# A nanobody interface with mitochondrial inner membrane protease subunit 2

The starting design was a 124-residue nanobody set against mitochondrial inner membrane protease subunit 2 from Pentapetalae, with its CDR3 lying along a target strand. All structures, and all gains, losses and neutral effects, were computational estimates rather than measurements.

Target: MVSLPTWFRYIVHKLEYSATISWKNYQGGQITDRELRDAVWKNLFQGKLTYLHWNKGQEMAPSIGAQGGTLLVRKIPAADPSAVFFQGYTKIELDAYEYACFVGDVVVLKDPEKADNYLVRRLAAIEGYEMLSTDEKDEPFVLEKDECWVLADNESLKPKEANDSRKFGPVSMTDIVGRVIYCLRTAVDHGPVQNSHSSMRKDTPVLQVELDVDEMAKNHKA

Starting nanobody: QVQLVESGGGLVQAGGSLRLSCAASGRTFSIDFVGWFRQAPGKEREFVAAIKLSSGRTYYADSVKGRFTISRDNAKNTVYLQMNSLKPEDTAVYYCAASTRGIVSRQPDFYNYWGQGTQVTVSS

The predicted pose of the binder on its target:
């Protein structure tokens, strides 16, 4: 079923992820040179690029049904320019890094107000965006380095009810832990999540190799 | 959900004036901001002005401040852009855009509804 070009692209994604995670541990002084090579090799053959996440609530309707859903989430290591060793040293290639998030992506992020809680929201703005405030006394501001703005998809919710950046302000890009690439609402109602064009293109081989609808249905909590 | 239709574009001599209109229809009660963007050939789409419909607070690009005025008529669901002292540099396709998200950026990505655009040409 999976074509050779798709399989090759998938293996490249796994190598980049494995090297990125292992390199971060190496730079932190947690492992030696030999341990770095062993970790890269092990992660390449044994790890997955995705995990399952259950999401409930109406904040991301209609993208993720109001009754909740089981989500296939592609893991995203925290943004770090040094993590692009296979792409060379040019600044331009950082935006093409396979793990970059783009405006329009549905992401999983750490809840800024509740420890050990995660939110699913759409990335709406990133560093360099000039934001026009809703409050009469506020001045326009520019999102700083590593800041982003996330929004709920449900247009029926008031800003205070949506529990997104309109309530808690900008969040750190390092709080993003994954991109939602597939949603299962029921055993017969499931499909890819609409993300940015760039992200959907990059995620296609990962989805084609790692998607297992039967596994998602077994783990579905509703 | 929300449809936007621009009108009022055309040809005008430098120093002249035009008034653009943006008529909104559909779920207009959900619109928080209406903005105007413009795009000259070979250039990126550029923020011009925005208005918050509930308060009437206005925002302008530095290049048009003092010459352009954005205003609203909530009874008609229409937003206007009065363009005075027009320059050849103002020549572009002008787009009306709306946001239903409660906050906006000067970047176009934050606006989730767009009109078809209206051509404004300023001759020297």
């Amino acid at each position: 079923m999976v074509s050779l070009p798709t399989w090759f692209r998938y293996i490249v994604h796994k190598l980049e992820y494995s090297a990125t995670i292992s390199w971060k541990n190496y730079q932190g002084g947690q492992i030696t040179d030999r341990e770095l090579r062993d970790a890269v090799w092990k992660n390449l053959f044994q790890g997955k690029l995705t995990y399952l996440h259950w999401n409930k609530g109406q904040e991301m309707a209609p993208s993720i049904g109001a009754q909740g859903g089981t989500l296939l989430v592609r893991k995203i290591p925290a943004a770090d320019p040094s993590a692009v060793f296979f792409q060379g040293y040019t600044k331009i290639e950082l935006d093409a890094y396979e793990y970059a998030c783009f405006v329009g992506d549905v992401v999983v992020l750490k809840d800024p107000e509740k420890a050990d809680n995660y939110l699913v929201r759409r990335l709406a703005a990133i560093e360099g965006y000039e934001m026009l405030s809703t409050d009469e006394k506020d001045e326009p501001f520019v999102l700083e380095k590593d800041e982003c703005w996330v929004l709920a998809d449900n247009e029926s919710l008031k800003p205070k009810e949506a529990n997104d950046s309109r309530k808690f302000g900008p969040v750190s890009m390092t709080d993003i832990v994954g991109r939602v690439i597939y949603c299962l609402r029921t055993a017969v109602d499931h499909g890819p999540v609409q993300n940015s064009h760039s992200s959907m293109r990059k995620d296609t081989p990962v989805l084609q190799v790692e998607l297992d609808v039967d596994e998602m249905a077994k783990n579905h909590k509703a | 959900q929300v449809q936007l239709v621009e009108s009022g574009g055309g040809l005008v001599q430098a120093g002249g004036s035009l008034r653009l209109s943006c008529a909104a229809s559909g779920r207009t009660f959900s619109i928080d901001f209406v903005g105007w963007f413009r795009q000259a050939p070979g250039k990126e789409r550029e923020f011009v002005a925005a208005i918050k419909l509930s308060s009437g607070r206005t925002y302008y690009a530095d290049s048009v401040k003092g010459r352009f005025t954005i205003s609203r008529d909530n009874a008609k669901n229409t937003v206007y852009l009065q363009m005075n002292s027009l320059k050849p540099e103002d020549t572009a396709v002008y787009y009306c855009a709306a946001s239903t998200r409660g906050i906006v950026s000067r970047q176009p990505d934050f606006y989730n509804y767009w009109g078809q655009g209206t051509q404004v040409t300023v001759s020297s």

With each chain numbered sequentially, binder Val104 and Arg106 paired backbone to backbone with target Leu132 and Glu130. CDR1 and CDR2 met the target between Leu132 and Asp138, while binder Asn112 and Tyr113 hydrogen-bonded to target Glu155. Each mutant was built from and compared with the best design so far, termed the reference. All edits were in the binder.

## The central strand and the Glu155 loop

The first mutant combined p.Phe33Tyr, p.Tyr59Asp and p.Ile103Phe. Phe33 had rested on target Thr134, Tyr59 on Leu132 with a hydrogen bond to the Ser133 backbone, and Ile103 on all these residues and Trp149. The predicted interaction lost much of its strength. No reliable pose emerged, so the edits could not be judged separately.

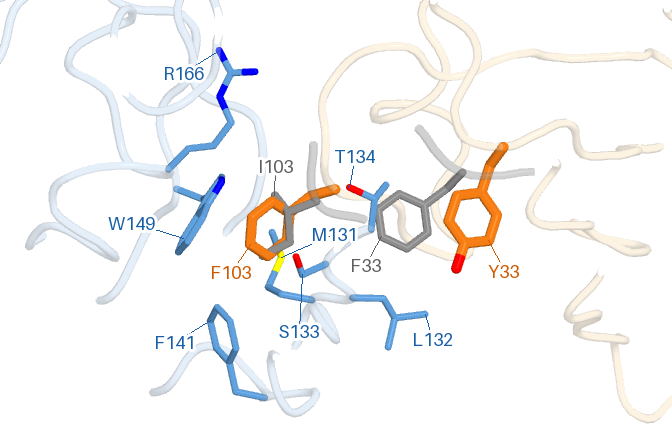
The p.Ile103Phe and p.Phe33Tyr edits near target Leu132, Thr134 and Trp149, with old side chains gray, new ones orange and target residues blue. Here and below, any dashes link polar atoms that lie close in one sampled model; the discussion ignores those that don't recur across predictions.

The edit p.Thr100Leu replaced a CDR3 threonine that only grazed target Glu155. It seemed binding-neutral in the prediction and was not kept. Leucine lay against Glu155, perhaps offsetting the loss of binder Lys52's hydrogen bond to the Thr134 backbone.

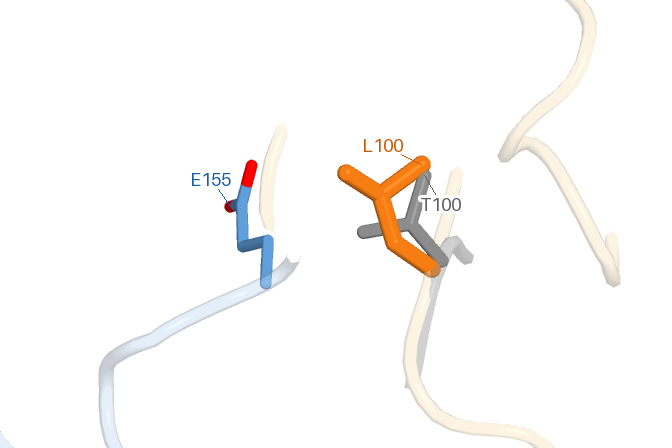
The p.Thr100Leu edit beside target Glu155.

Next, p.Ser30Ile altered a CDR1 residue with no stable contact, and p.Val104Met one that paired with and leaned on target Leu132. Modelled binding rose, and this mutant became the reference. Ile30 reached Glu155, Met104 preserved the Leu132 contacts, and binder Ile103 gained Phe141, although Arg101 and Phe110 shed contacts. Added nonpolar burial may have helped, but neither edit was tested alone.

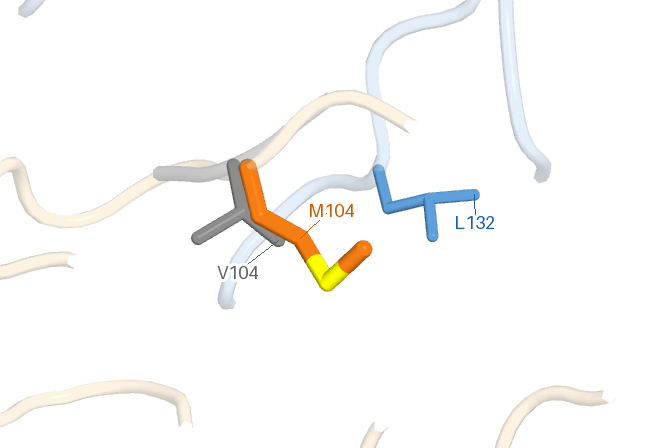
The p.Val104Met edit beside target Leu132.

## The descending side of CDR3

The pair p.Ser105Arg and p.Asn112Ser replaced residues hydrogen-bonded to the target's Glu130 backbone and to Glu155, respectively. Grafting them onto the reference greatly loosened its predicted grip. The complex could not be placed with confidence; crowding by arginine beside the paired strand was one possible cause.

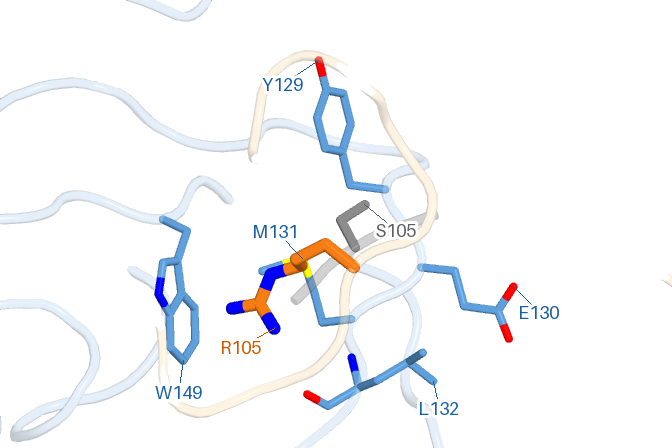
The p.Ser105Arg edit, laid onto the earlier design's pose, near target Tyr129, Glu130 and Met131.

The edit p.Tyr111Asn exchanged a tyrosine that made no lasting contact. The computed interaction gained strength, and the edit was carried forward. Asn111 merely brushed target Arg122. Elsewhere, binder Phe33 settled onto Leu132 and Ser133, Arg57 formed a salt bridge with Glu139, and Asn112 released Glu155. The benefit therefore appeared indirect, perhaps from a reseating of the loops.

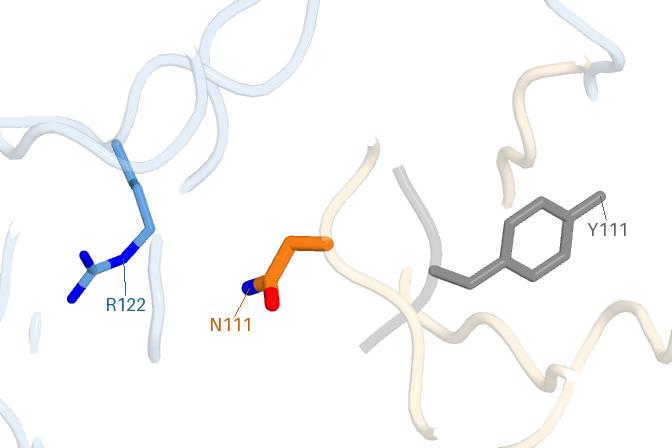
The p.Tyr111Asn edit beside target Arg122.

## CDR2 and the paired backbone

Another mutant joined p.Leu53Trp, at a CDR2 position without stable contact, to p.Met104Ile, where the backbone bonded to target Leu132. The pair seemed to hurt predicted binding severely. Trp53 found no partner and Ile104 kept the pairing while touching Leu132, but binder Arg57 lost its hold on Asp138, including a salt bridge. The bulky tryptophan may have disturbed CDR2.

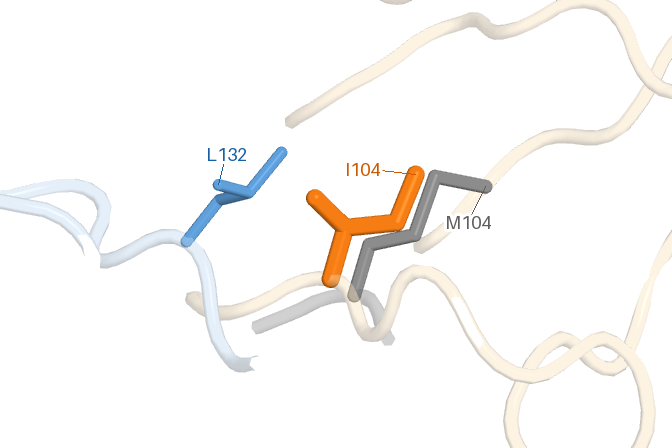
The p.Met104Ile edit beside target Leu132.

## Around target Arg166

The edit p.Arg101Lys replaced an arginine that lay against target Arg166 and hydrogen-bonded to it through its own backbone. Binding dropped in the model. Lysine left Arg166, touching Leu151 and bonding to the Ala152 and Asp153 backbones. Positive charge alone seemed insufficient, possibly because only arginine offers a flat guanidinium group that can stack on another.

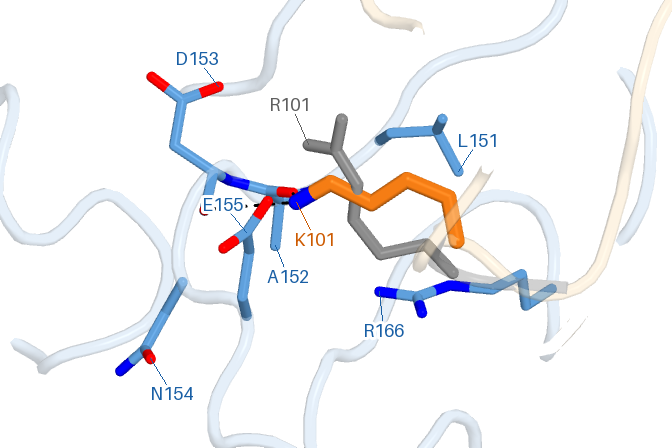
The p.Arg101Lys edit among target Leu151, Ala152, Asp153 and Arg166.

The same p.Arg101Lys edit then accompanied p.Val34Thr, at a noncontacting position, and p.Asp109Ser, whose aspartate had touched and hydrogen-bonded to target Tyr129. Adding all three loosened the computed grip. Lys101 shifted as before, while Thr34 and Ser109 made no steady contact. The lysine alone could have accounted for the decline.

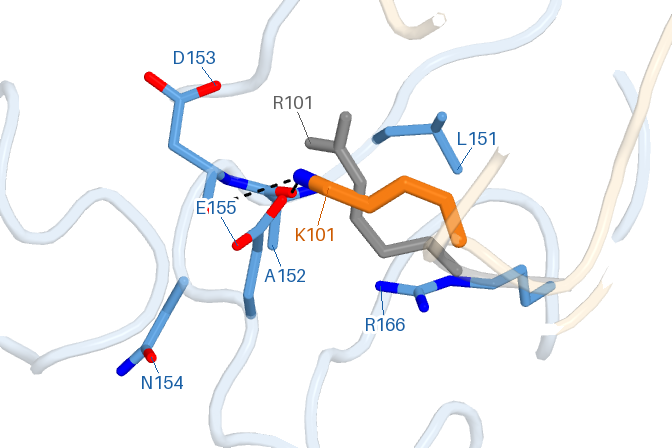
The p.Arg101Lys edit of this mutant near target Leu151, Asp153 and Arg166.

The next mutant carried p.Asp32Ile, p.Arg101Thr and p.Ser105Gln. Asp32 had skimmed target Thr134, Arg101 had met Arg166, and Ser105 had touched Met131 and bonded to the Glu130 backbone. The predicted interaction weakened sharply. Ile32 found no partner, Thr101 kept only its backbone bond to Arg166 and a contact with Leu151, and Gln105 traded its hydrogen bond for contact with Tyr129. The binder's Arg57 salt bridge to Asp138 also vanished, suggesting dispersed damage.

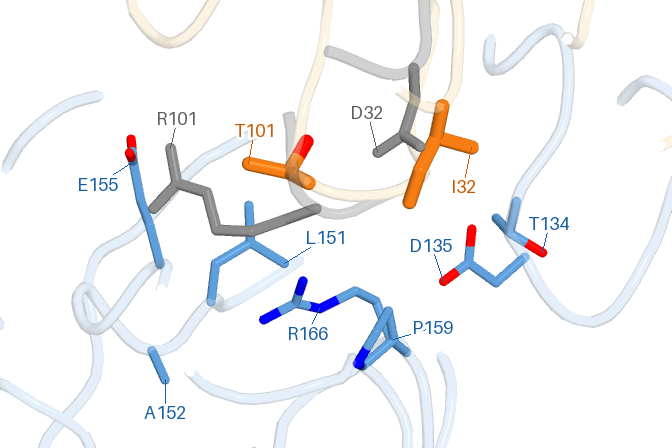
The p.Arg101Thr and p.Asp32Ile edits near target Thr134, Leu151 and Arg166.

The edit p.Ala50Phe enlarged a CDR2 residue that barely reached target Leu132, and p.Arg101Glu reversed the charge facing Arg166. Together they appeared very harmful to modelled binding. No dependable pose was obtained. Glutamate might have been repelled by target Asp153 and Glu155, or phenylalanine might have lacked room.

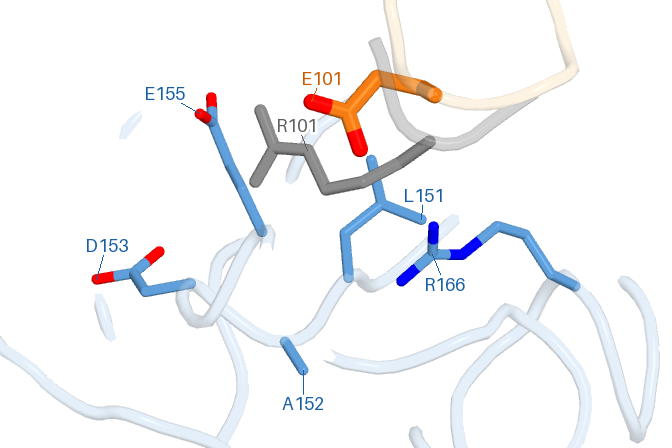
The p.Arg101Glu edit near target Asp153, Glu155 and Arg166.

## Side chains at Glu155 and Met131

The pair p.Ile30Gln and p.Ser105Gly altered the isoleucine resting on target Glu155 and the serine contacting Glu130 and Met131. Predicted binding fell steeply. The pose was again uncertain, although lost nonpolar contact and a more flexible CDR3 were both plausible causes.

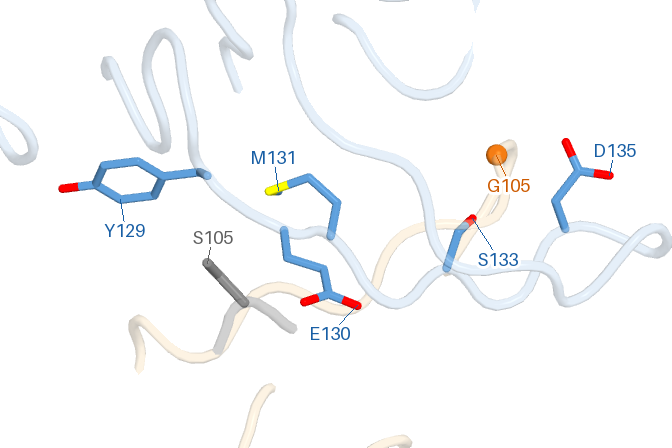
The p.Ser105Gly edit, laid onto the earlier design's pose, near target Glu130 and Met131.

The edit p.Thr100Ser removed a methyl group from a threonine that by then both touched and hydrogen-bonded to target Glu155. It loosened the reference's modelled grip. Serine kept the hydrogen bond, but neither it nor binder Tyr113 packed against Glu155. Given the earlier tolerance of leucine, nonpolar bulk probably mattered here.

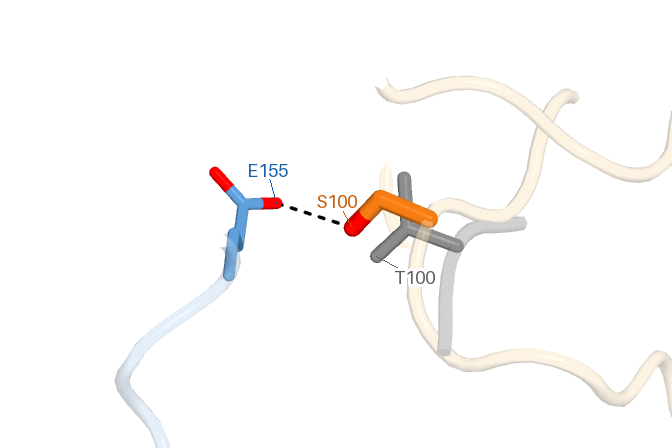
The p.Thr100Ser edit beside target Glu155.

## The Pro140 loop and the nonpolar surface

The edits p.Tyr59Leu and p.Ile103Pro came together. Tyr59 had covered target Leu132 and Pro140 and hydrogen-bonded to Asp138; Ile103 had sat against Met131, Phe141 and Trp149. The computed interaction lost considerable strength. Leu59 retained only Leu132, Pro103 exchanged Phe141 for Thr134, and binder Arg57 lost bonds to Asp138 and Glu139. Either edit could have been responsible.

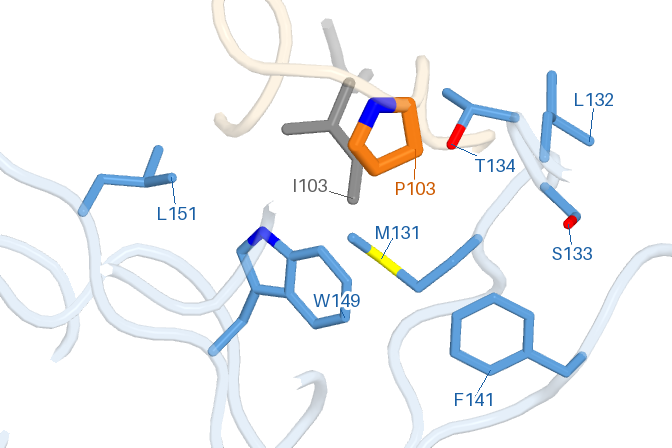
The p.Ile103Pro edit among target Met131, Thr134, Phe141 and Trp149.

The edit p.Tyr59Val replaced the same tyrosine alone. It seemed strongly detrimental to predicted binding. Like leucine, valine touched only target Leu132, suggesting that the ring's reach to Pro140 and the hydroxyl's bond to Asp138 were what counted.

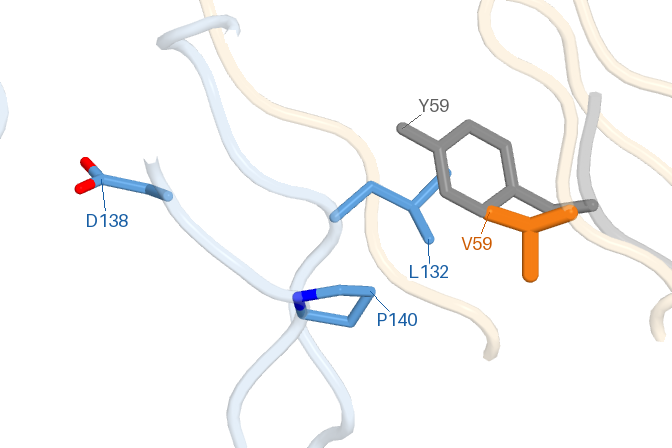
The p.Tyr59Val edit near target Leu132, Asp138 and Pro140.

A further mutant combined p.Ser99Ala, p.Asp109Ser and p.Phe110Pro in CDR3. Ser99 had lacked stable contact, Asp109 had bonded to target Tyr129, and Phe110 had lain on Ala124, Ala125 and Met131. Modelled binding rose, making this the reference. Ala99 stayed clear of the target, Ser109 grazed Val103 and Ala124, and Pro110 rested on Val103. Binder Asn111 bonded to the Leu123 backbone, and Ser105 swapped its Glu130 bond for contact with Tyr129. Proline may have stabilized a different loop shape, but no edit was isolated.

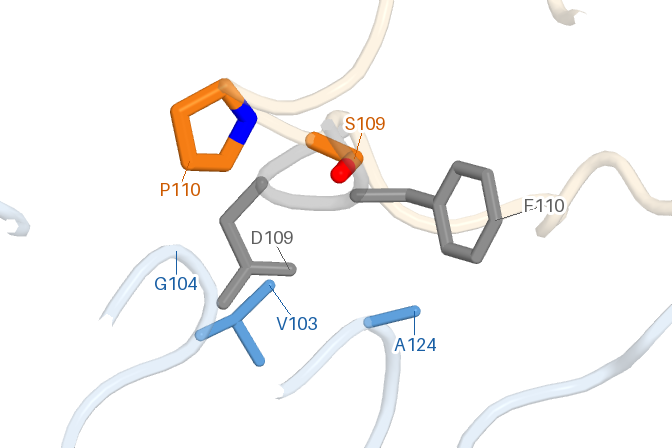
The p.Phe110Pro and p.Asp109Ser edits near target Val103 and Ala124, with the old binder laid onto the new pose.

## What the predictions favored

The best design carried p.Ser30Ile, p.Ser99Ala, p.Val104Met, p.Asp109Ser, p.Phe110Pro and p.Tyr111Asn. It was predicted to bind far better than the start, with a confidently modelled interface.

Final nanobody: QVQLVESGGGLVQAGGSLRLSCAASGRTFIIDFVGWFRQAPGKEREFVAAIKLSSGRTYYADSVKGRFTISRDNAKNTVYLQMNSLKPEDTAVYYCAAATRGIMSRQPSPNNYWGQGTQVTVSS

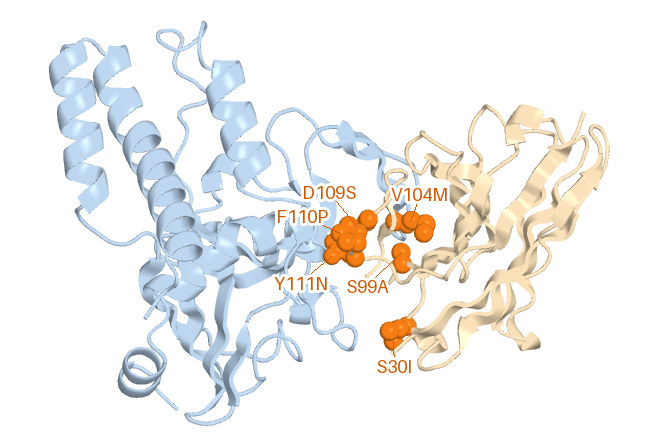
The whole final complex, with the target pale blue, the binder pale orange and side chains that differ from the start as orange spheres.

The predictions favored a CDR3 paired through binder positions 104 and 106 with target Leu132 and Glu130, with nonpolar Ile103 against Met131, Phe141 and Trp149. Single edits supported tyrosine at 59 to span Leu132, Pro140 and Asp138, threonine over serine at 100, and asparagine over tyrosine at 111. They also supported arginine over lysine at 101, where it finally formed salt bridges with target Asp153 and Glu155.

Less directly, the models favored Arg57 facing the target's acidic Asp138 and Glu139, Ile30 against Glu155, and compact residues at 109 and 110. They argued against small aliphatic side chains at 59 and against giving up Arg101. Replacing Ile103 or Ser105, or adding aromatic bulk at 50 or 53, also accompanied large predicted losses, though only in combination with other edits.